Side-chain edits in a minibinder against a bacterial nucleotidyltransferase domain

The target is a bacterial protein containing a polymerase beta nucleotidyltransferase domain, and the sequence used may cover only that domain. Its binding site spans helices bearing Tyr64, Asp68, Glu71, Leu96 and His99, strands bearing Asp54, Asp84 and Ser86, and loops bearing Tyr39, Asp52, Ile91 and Asp92. All structures and binding effects described here are computed, and none has been measured.

Target sequence: MMTIDTASANDRFGLKPHTISAIQKVFARHPEIRQAVLYGSRAKGTYRPGSDIDLTLFGDALTYTRLDRIETEIDDLLLPYTVDLSLHAQIDNTDLLDHIQRVGQVFYQRDEFEAT

Starting binder sequence: DEEEEDEEEDLYIKLYKLELKFKYKYVLIMELLRKTPSEEVYRKLEELYIEMYYRLRRIFEEAGIEDEELFMEMYYYILRRIQ

Structure prediction before any mutation:
């Protein structure tokens, strides 16, 4: 199936806009998430149609308990993708950290509030 | 840019992602066991190990690796790292 025009024209990370938006809306409900960074094959452009959506979350207030709740809300979206979530602060593998540094792309950024 | 392009995620990244995912879930289950031990929480731990087994099997299948001894060695290696 020839999908060159759709892949280059309308799909960030090989994902439909509504898929991206749905995931971002979940993140927006959790103010502890300062930023979500996409990495892996979708960030490199080497993904296949069934490739995971690999996201690592930044935020000083994030806990494993919060991560579990976020994952449940993502699962409830019933997307045709596996969304793999992690806390960036908990990654201790230098190869993965280097990979994220080299290829990671911002997927979600919390709206900042001005200091009063 | 070398001539051989990698069309899929590196195997080491897939394996570390598996380890990372199950480590956090293991930590949460162990915290629950410390605070409120119950048959339900022990069942969650067993389900975690089963899920990890099948996800590692999927990674091996996608990589075309049919070495059962290597699979079990990797499974126990990851178990040791998450515990």
């Amino acid at each position: 199936m020839m999908t060159i025009d759709t892949a280059s024209a309308n799909d960030r990370f090989g994902l439909k806009p509504h898929t991206i938006s749905a995931i971002q809306k979940v993140f927006a409900r959790h103010p502890e998430i300062r930023q979500a960074v996409l990495y892996g094959s979708r960030a490199k452009g080497t993904y296949r149609p069934g490739s995971d959506i690999d996201l690592t979350l930044f935020g000083d207030a994030l806990t494993y308990t919060r991560l579990d709740r976020i994952e449940t809300e993502i699962d409830d979206l019933l997307l045709p993708y596996t969304v793999d979530l992690s806390l960036h602060a908990q990654i201790d593998n230098t190869d993965l950290l280097d990979h994220i540094q080299r290829v990671g792309q911002v997927f979600y950024q919390r709206d900042e509030f001005e200091a009063t | 840019d070398e001539e051989e392009e990698d069309e899929e995620e590196d195997l080491y990244i897939k394996l570390y992602k598996l380890e990372l995912k199950f480590k956090y879930k293991y930590v949460l289950i162990m915290e629950l066991l410390r605070k409120t031990p119950s048959e339900e929480v022990y069942r969650k731990l067993e389900e975690l190990y089963i899920e990890m087994y099948y996800r590692l099997r999927r990674i091996f299948e996608e990589a075309g690796i049919e070495d059962e001894e290597l699979f079990m060695e990797m499974y126990y290696y990851i178990l040791r790292r998450i515990q």

The 83-residue binder initially meets the target through its first helix. Along it, Ile13 rests against target His99, Tyr16 hydrogen-bonds to target Asp92, and Lys17 forms salt bridges with target Asp52 and Asp54. Farther on, Lys21 and Lys25 pair with target Glu71, while Tyr24, Val27 and Leu28 gather around target Tyr64. Each mutant is made from, and compared with, the best binder so far, called the working design. Edited residues always belong to the binder and lie in its first helix unless stated otherwise.

With Leu20 to Asn and Lys21 to Glu in place, the first mutant is predicted to underperform the working design. Leu20 lies against target Ser86 and Ile91, whereas the polar Asn only grazes Ile91 and Leu96. Reversing the charge at position 21 removes the salt bridge to target Glu71 and puts a carboxylate near target Asp84; binder Lys25 also loses Glu71. Repulsion is a plausible cause, although the edits cannot be separated.

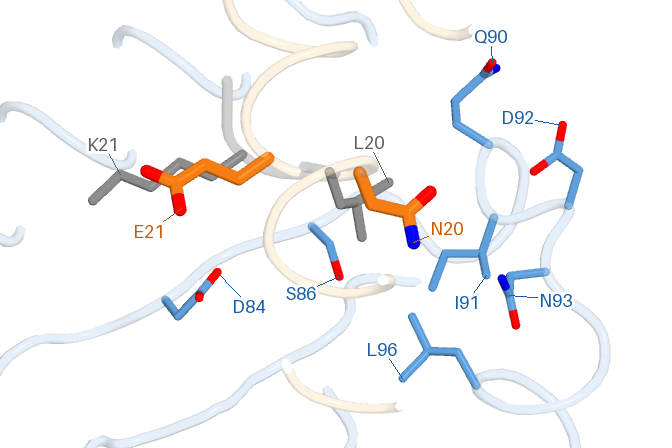
Leu20 to Asn and Lys21 to Glu near target Asp84, Ser86 and Ile91, with old side chains in gray, new ones in orange and target residues in blue. The close-ups each come from a single predicted structure, whose polar contacts are dashed; a bond that most other predictions lack is treated as absent in the text.

Carrying Ile13 to Glu, the binder is expected to bind worse than the working design. Ile13 sits against target His99, but Glu makes only glancing contact with His99 and Leu96. A charged group probably fits poorly on this partly hydrophobic surface, and Ile13 stays.

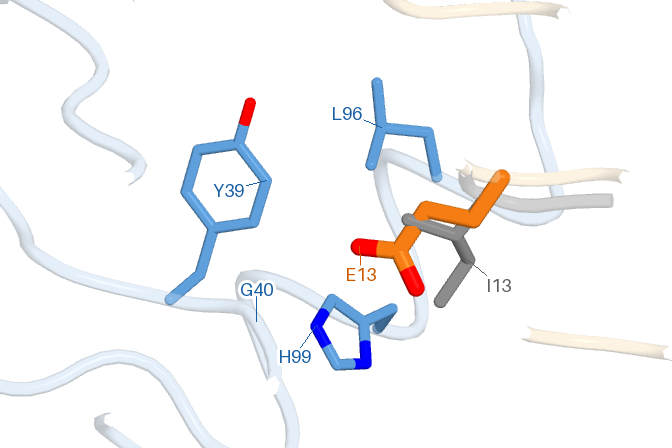
Ile13 to Glu beside target Tyr39, Leu96 and His99.

With Glu8 to Trp and Ile13 to Trp, the modelled association with the target seems to hold. Glu8 only brushes target Lys44, and Trp8 finds no lasting partner. Trp13 keeps the contact with target His99 and adds Leu96, suggesting that a large hydrophobic side chain is tolerated here without clear benefit. Neither edit is kept.

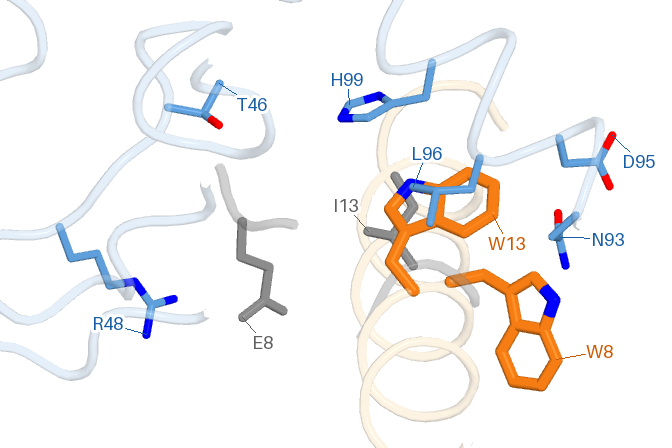
Ile13 to Trp and Glu8 to Trp, with target Asp95, Leu96 and His99.

For Glu8 to Asp, the prediction is that binding holds steady. The shorter acid gives up the faint contact with target Lys44, which apparently contributes little, and the working design is unchanged.

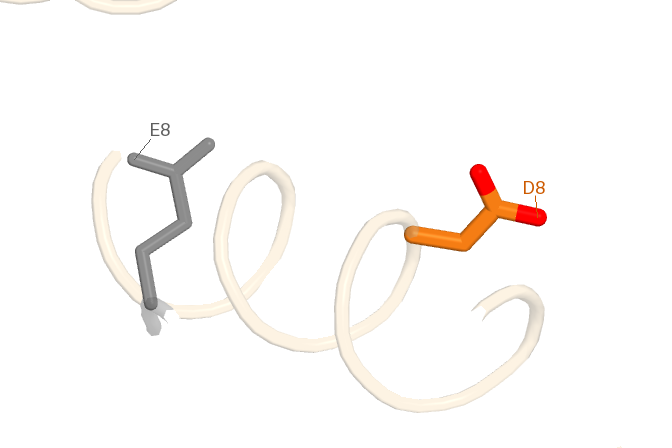
Glu8 to Asp, with the old binder laid onto the new pose and no target residue close enough to draw.

Glu8 to Arg together with Glu9 to Val amounts to a neutral change in computed binding. Neither new residue engages the target consistently. Glu9 lies against target Gly40 but also near the like-charged Asp54, so its removal may trade a small contact for relief from repulsion. Both glutamates remain.

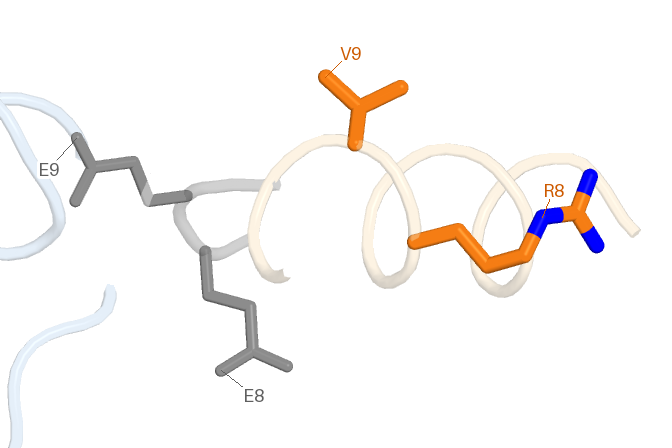
Glu9 to Val and Glu8 to Arg, with the old binder laid onto the new pose and no target residue within drawing range.

Between the working design and the mutant with Lys25 to Arg and Leu28 to Tyr, the better predicted binder is the working design, by a wide margin. Arg25 keeps the positive charge but not the salt bridge to target Glu71. Leu28 touches both Tyr64 and Asp68 of the target, whereas the bulkier Tyr retains only Asp68. Either loss could be responsible.

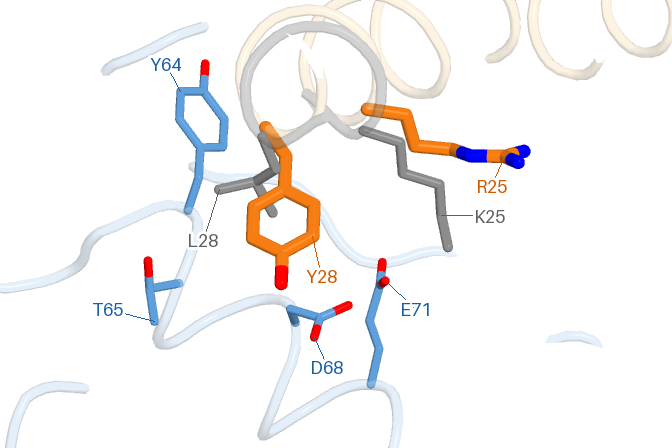
Leu28 to Tyr and Lys25 to Arg opposite target Tyr64, Asp68 and Glu71.

With Asp10 to Leu in place, the binder is predicted to match the working design. Asp10 makes only marginal contact with target Lys44, and Leu makes none that persists. Little seems to depend on this side chain at this stage, and the edit is not adopted.

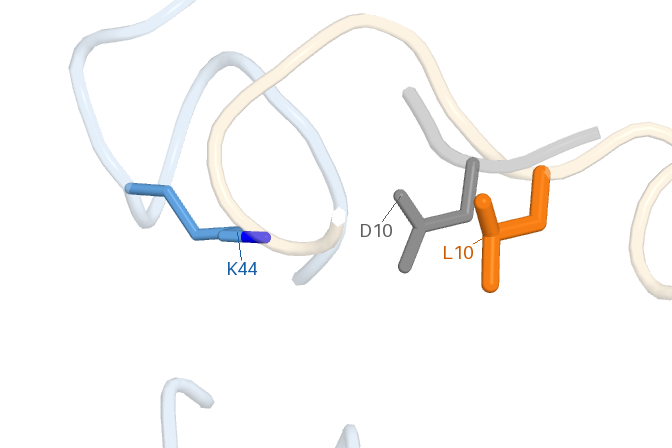
Asp10 to Leu near target Lys44.

Carrying Tyr16 to Arg and Leu28 to Ala, the binder is expected to bind far worse than the working design. Tyr16 hydrogen-bonds to both the side chain and backbone of target Asp92 and lies against Asn93 and Leu96; Arg preserves only the Asn93 contact. Ala28 loses target Asp68 and scarcely reaches Tyr64. Two separate patches are thus thinned at once, and their shares of the loss are unknown.

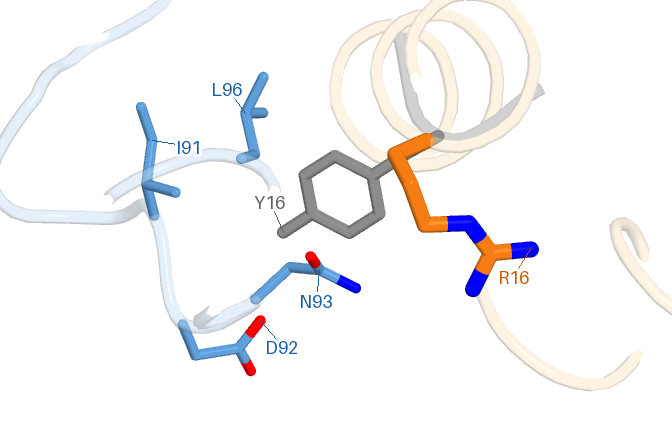
Tyr16 to Arg beside target Asp92, Asn93 and Leu96.

With Asp10 to Trp and Tyr24 to Leu, the computed association seems to hold. Trp10 has no stable partner. Leu24 still meets target Tyr64 but gives up the tyrosine's contacts with Leu67 and Asp68 and its hydrogen bond to Glu71. The binder settles differently, however: its Lys17 gains target Asp84 and Leu96, and its Lys21 hydrogen-bonds to the backbone of target Leu85. These gains may offset the losses. The edits are set aside.

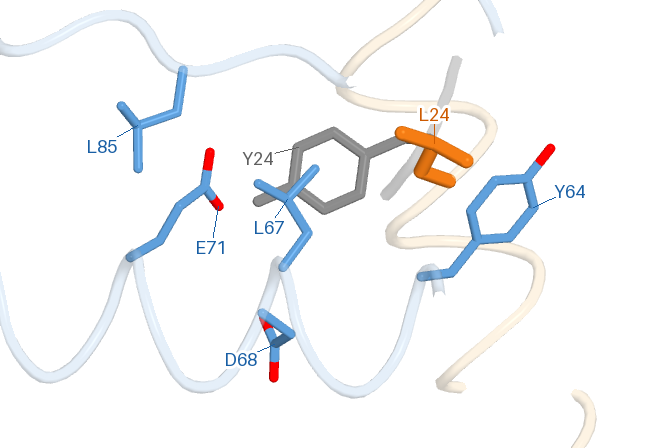
Tyr24 to Leu among target Tyr64, Leu67, Asp68 and Glu71.

For Tyr12 to Met, the prediction is that binding improves. Tyr12 only skims target Asp95, and Met has no persistent contact in this model, so the contacts do not explain the gain. Met12 enters the working design.

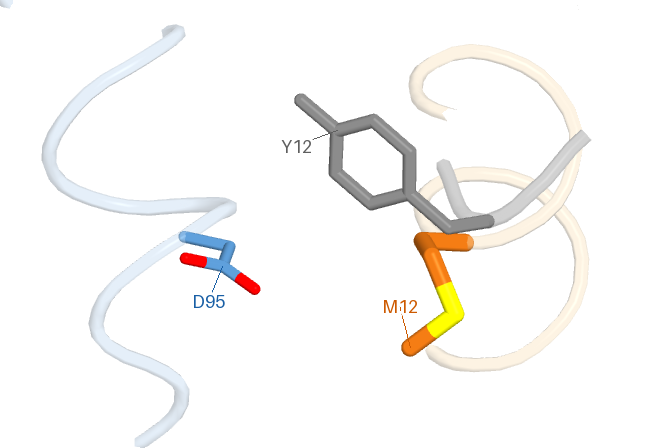
Tyr12 to Met near target Asp95.

Glu9 to Lys, combined with Arg81 to Pro in the third helix, is a neutral change in predicted binding. In the updated working design, Glu9 hydrogen-bonds to target His99 and pairs with Arg102, while Arg81 pairs with target Asp92. All of these are lost, and Lys9 lies against target Asp95 instead. Binder Lys17 meanwhile trades its contacts with target Asp52 and Asp54 for Tyr39 and Asp84, a rearrangement that may compensate. Neither edit is carried forward.

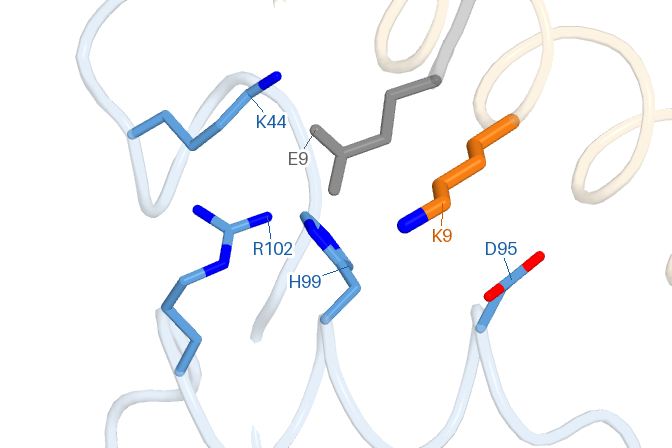
Glu9 to Lys, with target Lys44, Asp95, His99 and Arg102.

Of the working design and the Ile13 to Val mutant, the better predicted binder is the mutant. Ile13 at this point touches target Leu96 and His99; Val touches Tyr39 and His99, and binder Glu9 gains a salt bridge to target Lys44. Trimming one carbon while staying hydrophobic may let the helix seat more snugly. Val13 is retained.

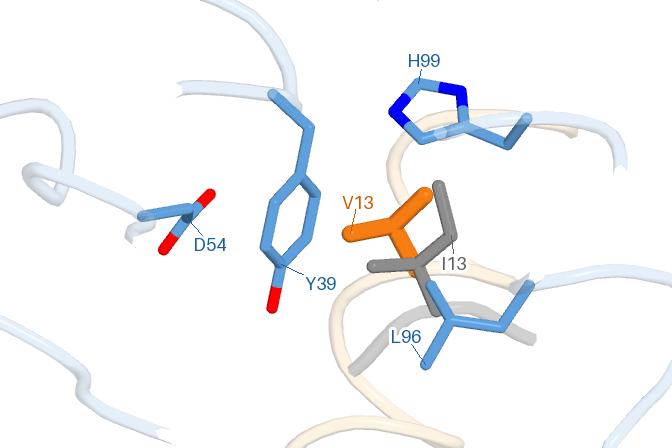
Ile13 to Val among target Tyr39, Leu96 and His99.

With Leu20 to Ala and Lys21 to Ile in place, the binder is predicted to outperform the working design. Ala20 merely brushes target Leu85, Ser86 and Ile91, the last two of which leucine contacts fully. Ile21 gives up lysine's salt bridge to target Glu71 and hydrogen bond to the Leu85 backbone, and lies against Asp84. Binder Lys17 now forms a salt bridge with that aspartate, and binder Arg55 gains one with target Asp52. The smaller, uncharged pair may let these charges meet more favorably. Both edits are kept.

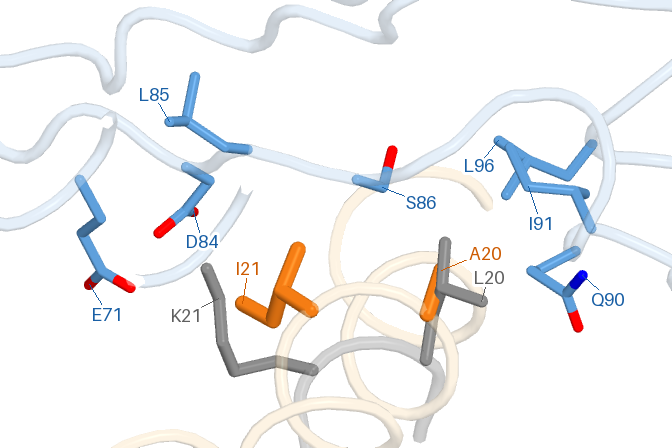
Leu20 to Ala and Lys21 to Ile near target Glu71, Asp84, Ser86 and Ile91.

Carrying Leu28 to Ala alone, the binder is expected to bind worse than the working design. Leu28 now spans target Tyr64, Thr65 and Asp68, while Ala reaches only Tyr64. This isolates a cost for shortening the side chain, probably through lost packing against the target helix, and Leu28 stays.

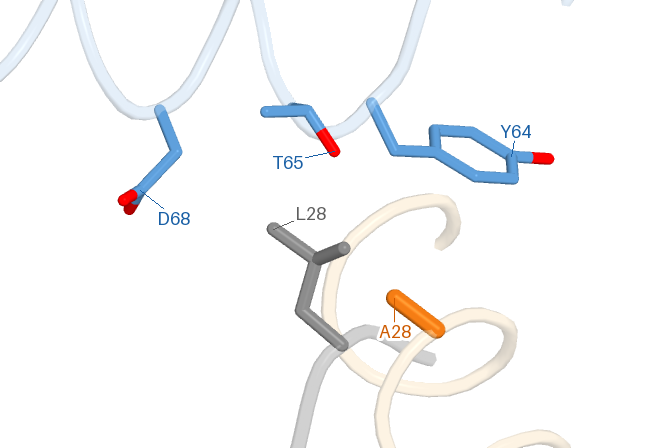
Leu28 to Ala opposite target Tyr64, Thr65 and Asp68.

With Arg55 to Gln, in the second helix, the modelled association seems to deteriorate sharply. Arg55 bridges target Asp52 and Asp84, and the shorter, neutral Gln holds neither. Distant contacts also lapse, including binder Asp6 with target Lys44 and binder Leu28 with target Thr65. The arginine, which is preserved, appears to anchor the binder on this acidic cluster.

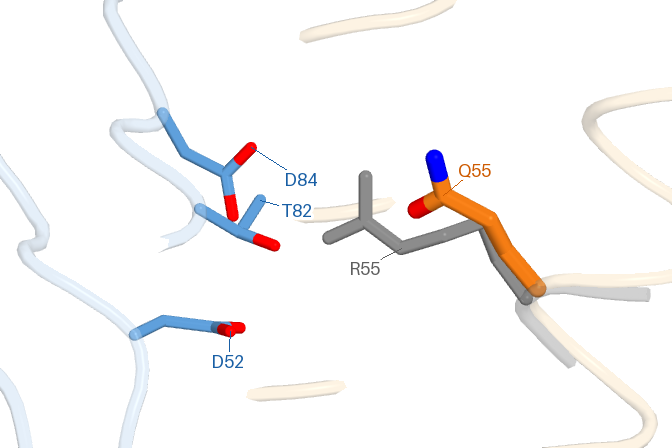
Arg55 to Gln near target Asp52, Thr82 and Asp84.

For Ile21 to Lys, the prediction is that binding deteriorates greatly. The restored lysine regains target Glu71, but Ile21's contact with target Asp84 disappears, as do the salt bridge from binder Lys17 to Asp84 and binder Asp6's contacts with target Lys44. With Ala20 present, Ile is clearly favored and is kept, perhaps because it supports a better arrangement around Asp84.

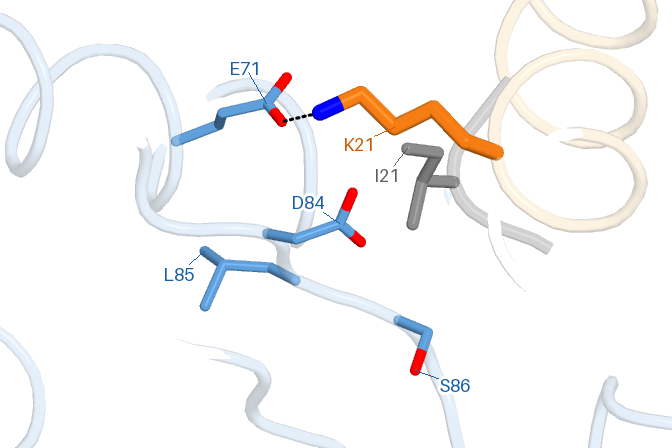
Ile21 to Lys, with target Glu71, Asp84 and Leu85.

Glu9 to Gln is a large setback in computed binding. Glu9 now pairs with target Lys44 and Arg102 and hydrogen-bonds to His99. Gln, similar in size but uncharged, only grazes Arg102, and binder Asp6 loses target Lys44 and Thr46. Earlier mutants tolerate Val or Lys here, but they carry second edits and precede the Lys44 salt bridge, so the charge seems to matter in this particular setting. Glu9 remains.

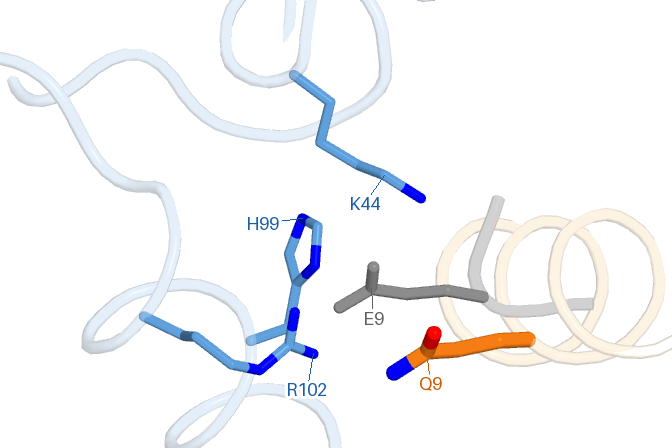
Glu9 to Gln among target Lys44, His99 and Arg102.

Between the working design and the mutant with Tyr16 to Val and Ile21 to Lys, the working design is by far the better predicted binder. Val16 keeps target Asn93 and Leu96 but lacks the tyrosine's reach to Asp95. Lys21 again exchanges target Asp84 for Glu71, and binder Arg55 loses target Asp52. Since Ile21 to Lys causes a large loss alone, the result says little about Val16.

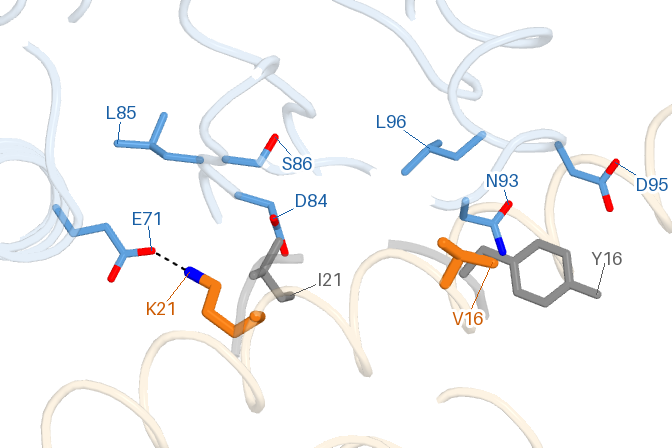
Tyr16 to Val and Ile21 to Lys, with target Glu71, Asp84, Asn93, Asp95 and Leu96.

The best design overall therefore carries Tyr12 to Met, Ile13 to Val, Leu20 to Ala and Lys21 to Ile. It is predicted to bind far better than the starting binder, and its interface is modelled with confidence.

Final binder sequence: DEEEEDEEEDLMVKLYKLEAIFKYKYVLIMELLRKTPSEEVYRKLEELYIEMYYRLRRIFEEAGIEDEELFMEMYYYILRRIQ

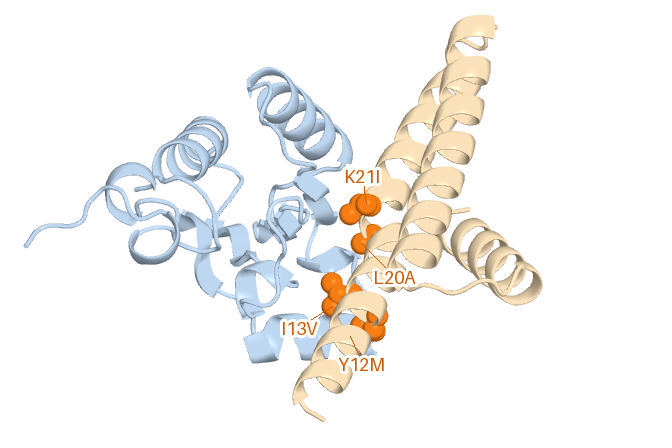
The final complex, with the target in pale blue, the binder in pale orange and side chains that differ from the start as orange spheres.

The predictions favor a binder that complements two oppositely charged regions. The target's Asp52, Asp54 and Asp84 are met by long basic side chains, Lys17 and Arg55, while its Lys44 and Arg102 are met by Glu9, with binder Asp6 and Asp10 also pairing with Lys44. Between and beyond these, the preferred binder residues are nonpolar: a compact Val13 against target Tyr39, Leu96 and His99, Ile21 beside target Asp84 in combination with Ala20, and Leu28 across target Tyr64, Thr65 and Asp68. Met12, which touches target Asp95 in the final model, is also favored. Binder Tyr16, Tyr24 and Lys25 add contacts, but none is tested alone, and Tyr24 can give way to Leu in one mutant. Positions 8 and 10 are permissive in the early designs.

The edits to avoid, on these predictions, are neutralizing Arg55 or the fully engaged Glu9, placing an acid at position 13, shortening Leu28 and returning Lys to position 21 beside Ala20. An acid at position 21 is also suspect. On this target, a salt bridge appears worth having only if the rest of the interface stays in place around it.